A histidine on a loop of Imm1, an immunity protein from Allokutzneria, sat among glycines, asparagines and acidic residues, offering a ring that could both stack and form hydrogen bonds. This protein was the target for an 87-residue minibinder. All structures and binding effects below were computed, not measured in a laboratory.

Target: MIVSAIIGNEFRYAHTADEIDALIDEAFSGHFSYAVSRFYLSDRPCSNGDEDGNGHHYPGHALGLGTSDDGQFAALHFYATGVLVQSLNEPPLPDAPAVIYNTESDLYFPANAVIDQGTARIAVVEYCRTGTQPSSVDWQPCEII

Starting binder: MEIILNNDGEVLIVKDDKGNKVKLILNGKLTEEEAKEIAEILKTFLDPNSTKEDRKEAHIKLFKFMHEKGLHAKPPVEKTKGGIFYF

Here is the predicted structure of the unmutated complex.
């Protein structure tokens, strides 16, 4: 099994726990808060294929990680067959910044999706090891993304 | 506008006559009719003059259409003139 990530519009790959942690550190660097980073777990590297998309490879599930500009907060989305969810904090964190889903489309995670970096890291590590919806975070339906 | 559906039906590419391109990779197979409907929505992302408000409306419309069909976008990771879209 290999982890593939899309961070800053570039593919990254990880095979070990230390490599996965390094990808998460990069995602939280503050340079990539303008859009969600994506993580996949599959038996081979994810790719877009050729120019026409032939030979693309992705599993049927993914974890998305949005980060705040200062890297201290995050929001997650997860999809799989019949599942489309985003992270939940109830009540919402006071004074947490907004987390961007996609700046080009002016889309944001809702305020109650924002979690601290530590909580998000645990969930991303769990997904990268299991390929399943992380149990360490509460979830709500995600209707827009 | 040129609409290209790849061999397995999971990748849709929409090009204009100015060299702008959008590539959408999905978790499932599109019919030709579904590809045409999505391509109409993707025109906003091809248009370099679209506003953030235009792209927000198109993005929401795309998600509603795809979710009704049980489809989800994977991020297109292709750097082209005319922009890169994150779905």
């Amino acid at each position: 099994m290999i982890v593939s990530a899309i961070i800053g519009n570039e593919f990254r790959y990880a095979h070990t726990a230390d490599e996965i942690d390094a990808l998460i550190d990069e995602a939280f660097s503050g340079h990539f808060s303008y859009a969600v980073s994506r993580f996949y777990l599959s038996d081979r590297p994810c790719s877009n294929g050729d120019e026409d998309g032939n030979g693309h490879h992705y599993p049927g599930h993914a974890l998305g990680l949005g980060t705040s500009d200062d890297g201290q907060f995050a929001a997650l989305h997860f999809y799989a067959t019949g599942v489309l969810v985003q992270s939940l904090n109830e009540p919402p964190l006071p004074d947490a910044p907004a987390v961007i889903y996609n700046t080009e489309s002016d889309l944001y995670f809702p305020a109650n999706a924002v979690i601290d970096q530590g909580t998000a890291r645990i969930a991303v590590v769990e997904y990268c090891r299991t390929g399943t919806q992380p149990s360490s975070v509460d979830w709500q339906p995600c209707e827009i993304i | 506008m040129e609409i290209i559906l790849n061999n397995d039906g999971e990748v849709l590419i929409v090009k204009d006559d100015k060299g702008n391109k959008v590539k959408l990779i999905l978790n499932g197979k599109l019919t030709e009719e579904e590809a045409k409907e999505i391509a109409e929505i993707l025109k906003t992302f091809l248009d370099p003059n679209s506003t953030k408000e235009d792209r927000k409306e198109a993005h929401i419309k795309l998600f509603k259409f795809m979710h009704e069909k049980g489809l989800h976008a994977k991020p297109p990771v292709e750097k082209t003139k005319g922009g890169i879209f994150y779905f």

At the start, the binder's early loop and strands lay around that histidine, target H56. Its second helix ran along target Y101 to L107, and a later loop reached target Y58 and Y79.

The first design, I25Q with Y86H, was predicted to associate less readily than the starting binder. On the binder's third strand, I25 had rested against target N48 and H56, whereas glutamine only hydrogen-bonded to N48. On the last strand, H86 gained bonds to target N9 and N102, but binder E10 lost H56. The new polar contacts perhaps failed to repay the loss around that ring.

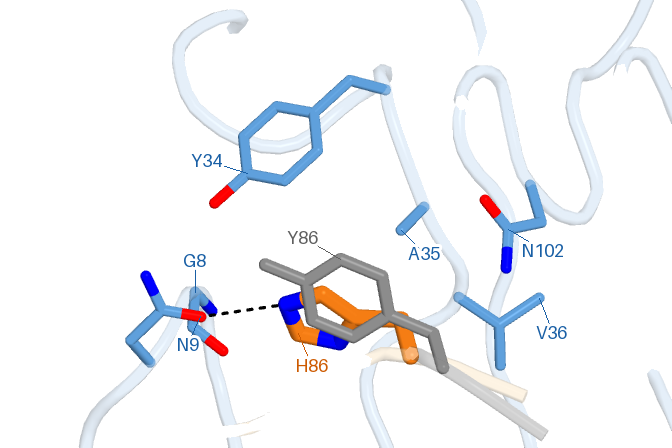
Y86H near target N9, A35 and N102, with the old side chain in gray, the new one in orange and target residues in blue. Throughout, dashed lines are the polar contacts of just the one model drawn; some don't hold up in repeat predictions, and the text doesn't count them.

For V11K, K56R and F63M together, predicted binding was weaker than that of the best design so far. Lysine on the second strand gave up valine's fit against target G53 and H56. In the second helix, R56 kept target L107 and added D106, but M63 merely grazed Y101, where phenylalanine had also reached I144 and I145. Either loss of packing could have been responsible.

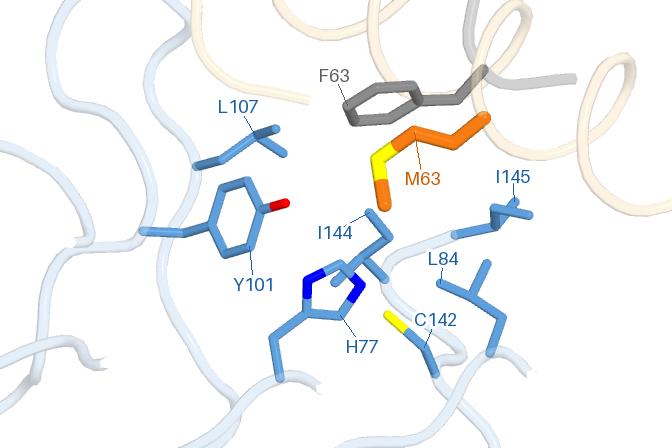
F63M among target Y101, I144 and I145.

K52L with R55M appeared to impair modelled binding severely. These helix residues had hydrogen-bonded to the target backbone at T103 and E104, and R55 had formed a salt bridge with E104. Neither new side chain could do the same. No reliable bound arrangement emerged, and the two effects could not be separated.

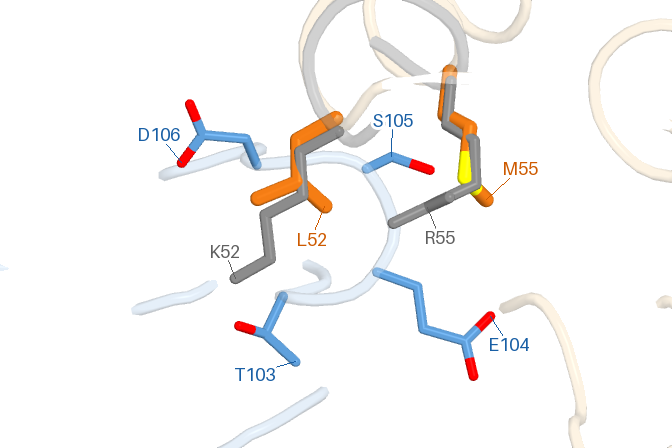
K52L and R55M beside target T103 to D106.

The D8N, F63L and A73P design was expected to associate about as readily as the best so far. Binder N8 lost aspartate's bond to target H56, and the smaller L63 retained only I145. Loop residue P73 gained a backbone bond to target Y79, possibly offsetting these losses.

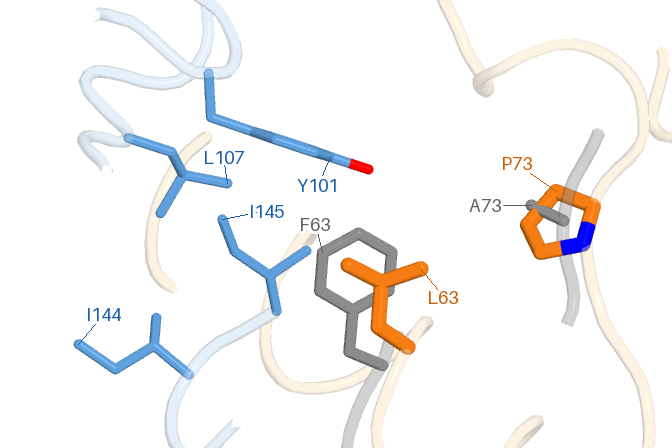
F63L and A73P, with target Y101, L107, I144 and I145.

With V11T and K74F, computed binding was on par with the best design so far. Threonine loosened the contact with target G53 and H56. In the later loop, lysine had leaned on target Y58, while phenylalanine also reached P59 and Y79 and made a backbone bond to Y40. A gain and a loss may have cancelled.

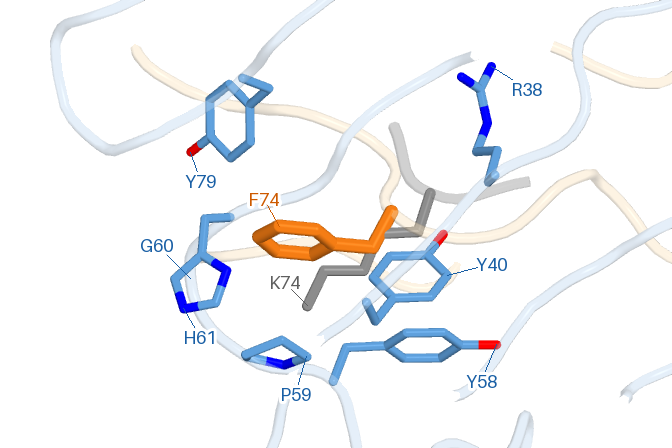
K74F near target Y40, Y58, P59 and Y79.

K23Y with K79T had little predicted effect. On the third strand, tyrosine surrendered lysine's bonds to the target backbone at N48 and D50, while binder position 79 made no lasting contact either way. New contacts elsewhere, including binder F63 against target L84, may have compensated.

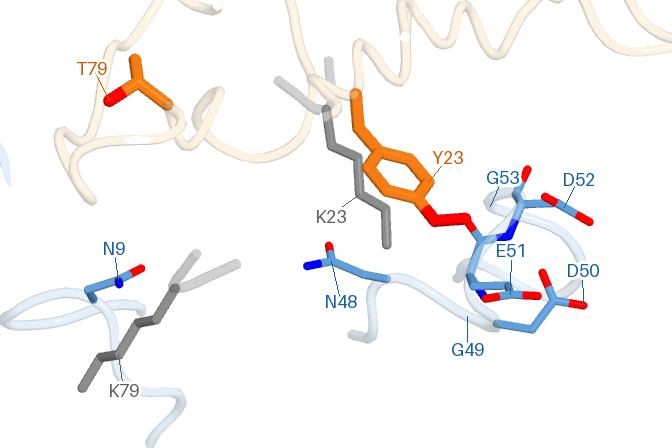
K23Y and K79T, with target N9, N48, D50 and E51.

The N6T and I13L design was likewise predicted to associate about as readily as the best so far. In the early loop, threonine gained a bond to the backbone of target D52, and leucine lay against D52 as isoleucine had. Binder N7 shifted its bonding from target N54 toward D52, suggesting an adaptable loop.

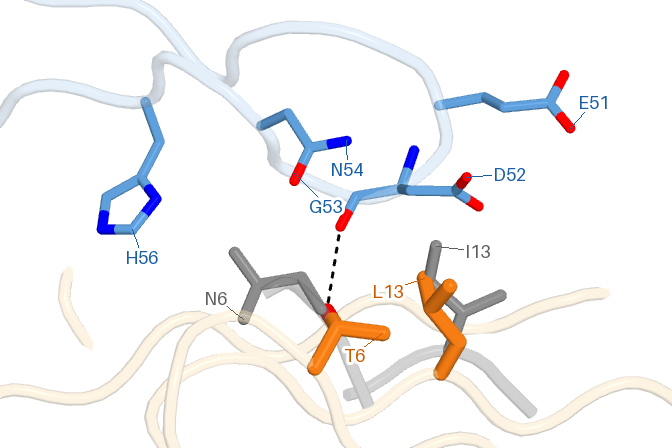
N6T and I13L beside target D52, N54 and H56.

For I13D with K56Y, modelled binding was weaker, and the binder sat differently. Aspartate lost contact with target D52, plausibly through repulsion between like charges. Y56 left target L107 for P141 and the backbone of L84.

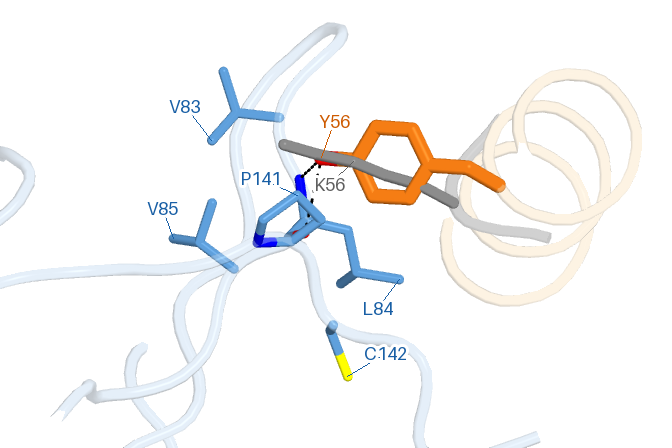
K56Y near target L84 and P141, with the old binder laid onto the new pose.

V11L with A73V appeared to impair predicted binding. Leucine lost valine's packing on target G53 and H56, and V73 only brushed Y79. Since lysine and threonine had also loosened this contact, valine's compact, nonpolar shape probably suited binder position 11.

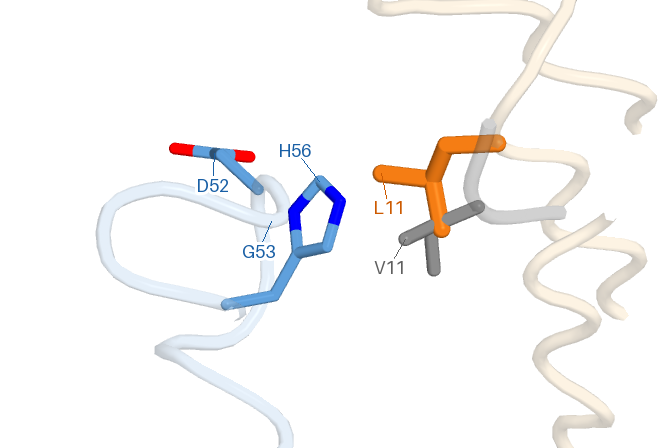
V11L beside target D52, G53 and H56.

The D8S and K74W design was predicted to associate more readily, and both mutations were carried forward. Serine gave up the bond to target H56. Tryptophan extended lysine's contact with Y58 across Y40, P59 and Y79, and binder N27 gained a bond to Y79. A broad ring among tyrosines was the likelier contributor, although it was never tested alone.

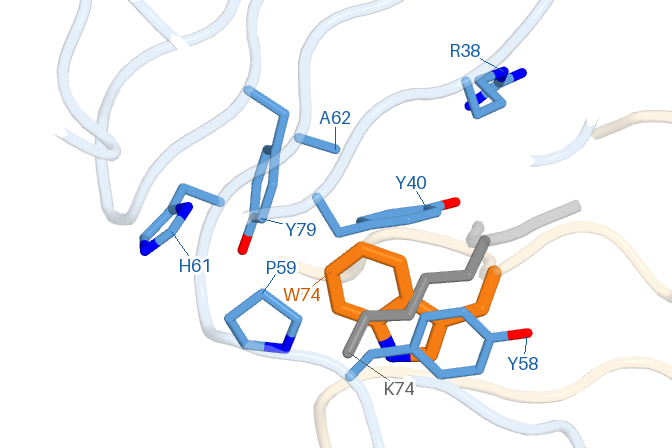
K74W among target Y40, Y58, P59 and Y79.

With P75H and K79L added, expected binding was on par with this new best design. Loop residue P75 had skimmed several target residues, including I6 and Y58, whereas histidine settled against N48. Binder position 79 again stayed out of steady contact.

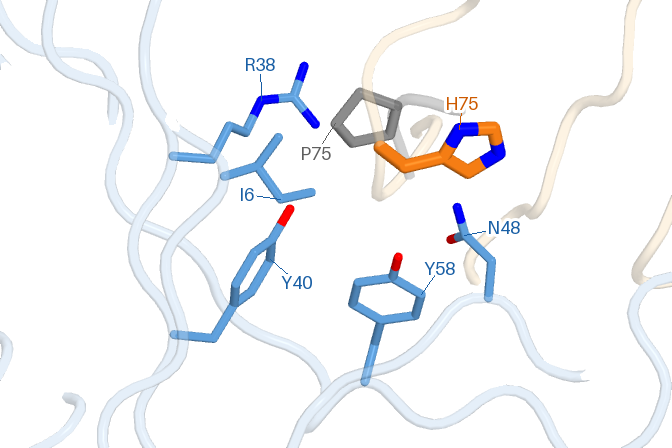
P75H near target I6, N48 and Y58.

N27M with I60L appeared to weaken computed binding. In its loop, methionine exchanged asparagine's bond to target Y79 for packing on Y58, P59 and G60. In the helix, L60 kept isoleucine's contact with target L107. The lost hydrogen bond was a plausible cause.

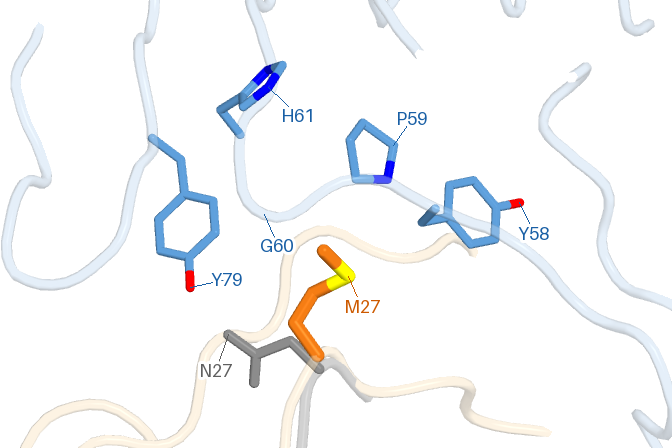
N27M near target Y58, P59, G60 and Y79.

The I25V and K52E design was predicted to associate less readily. Valine kept target N48 and H56 and added Y58. Glutamate, however, lost lysine's bond to target T103 and placed a negative charge near D106, while binder R55 lost its salt bridge to E104. Repulsion in this acidic stretch seemed the likelier explanation.

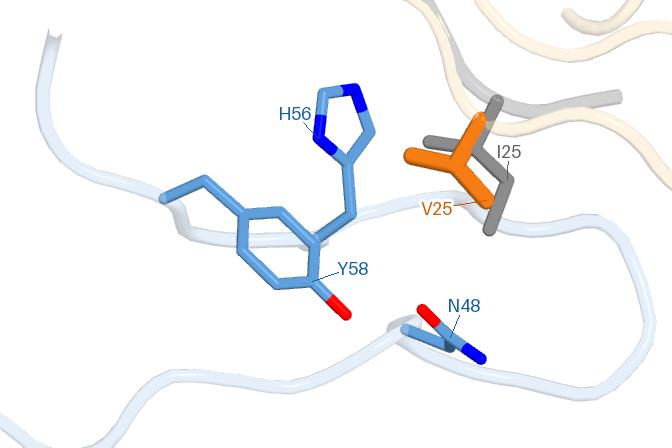
I25V beside target N48, H56 and Y58.

For F85L, Y86F and F87Q at the binder's tail, predicted binding was stronger, and all three were kept. L85 only grazed the target, and F86 lost tyrosine's packing on target N9, Y34 and A35. Where F87 had offered a backbone bond to target R38, glutamine bonded to R38 and the V36 backbone and lay against V36 and Y101. Its amide may have anchored the tail, though the credit belonged to the set.

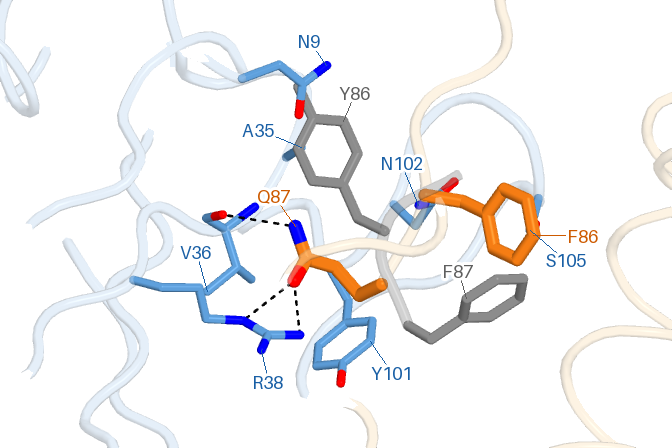
F87Q and Y86F near target V36, R38, Y101 and N102.

F45L with K52L appeared to improve modelled binding, and both were retained. Position 45, in the first helix, only brushed target S105 before and after. By now binder K52 made only glancing contacts, and leucine fitted against target S105 and D106. K52L had earlier accompanied a severe loss, but with R55 also replaced and in a different background.

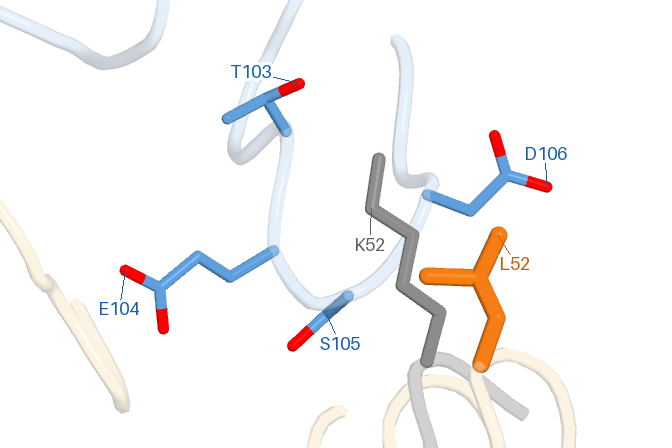
K52L beside target T103 to D106.

The K21N, R55K and G83I design was predicted to associate far less readily. On the third strand, asparagine lost the salt bridge to target E51. K55 lost arginine's bond to the E104 backbone, and I83 barely reached E104. Both designs that replaced binder R55 had fared much worse, implicating the arginine without isolating it.

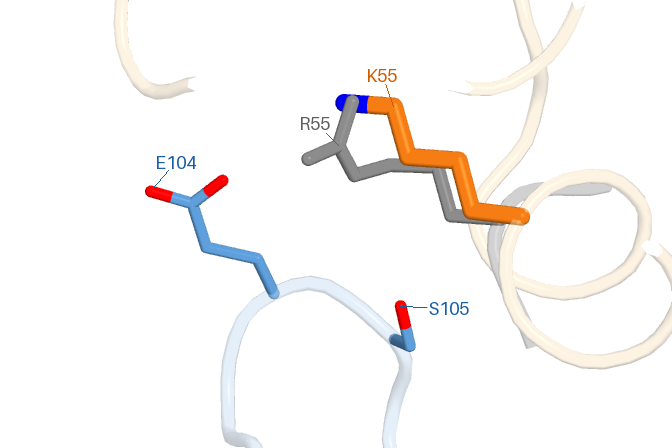
R55K beside target E104 and S105.

The best design overall combined D8S, F45L, K52L, K74W, F85L, Y86F and F87Q. It was predicted to bind far better than the start, with a confidently modelled interface.

Final binder: MEIILNNSGEVLIVKDDKGNKVKLILNGKLTEEEAKEIAEILKTLLDPNSTLEDRKEAHIKLFKFMHEKGLHAWPPVEKTKGGILFQ

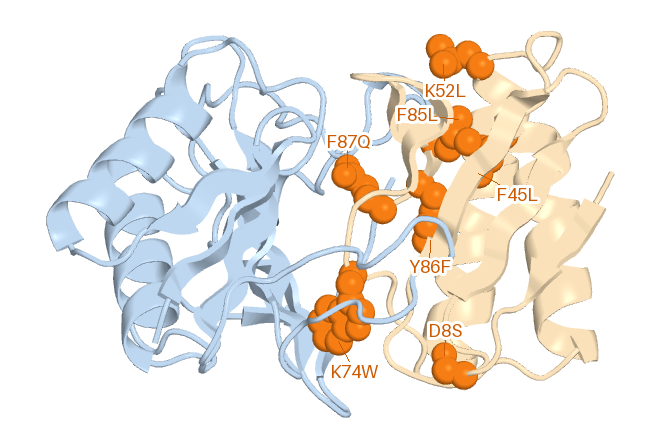
The final complex, with the target in pale blue, the binder in pale orange and side chains changed from the start as orange spheres.

For this target, the predictions favored tryptophan at binder position 74 against target Y58 and Y79, with binder N27 bonding to Y79. Along the helix, they favored leucine at 52, arginine at 55 for the target E104 backbone, and retention of binder H59, I60 and F63 against target S105, L107 and I144. Compact branched residues at binder 11, 13 and 25 suited the target loop from N48 to H56, with lysine at 21 pairing with target E51. Glutamine at 87 suited target V36 and Y101. The predictions discouraged acidic side chains facing target D52 or D106, longer ones at binder 11, and replacing R55, although each lesson came from mutations made in combination.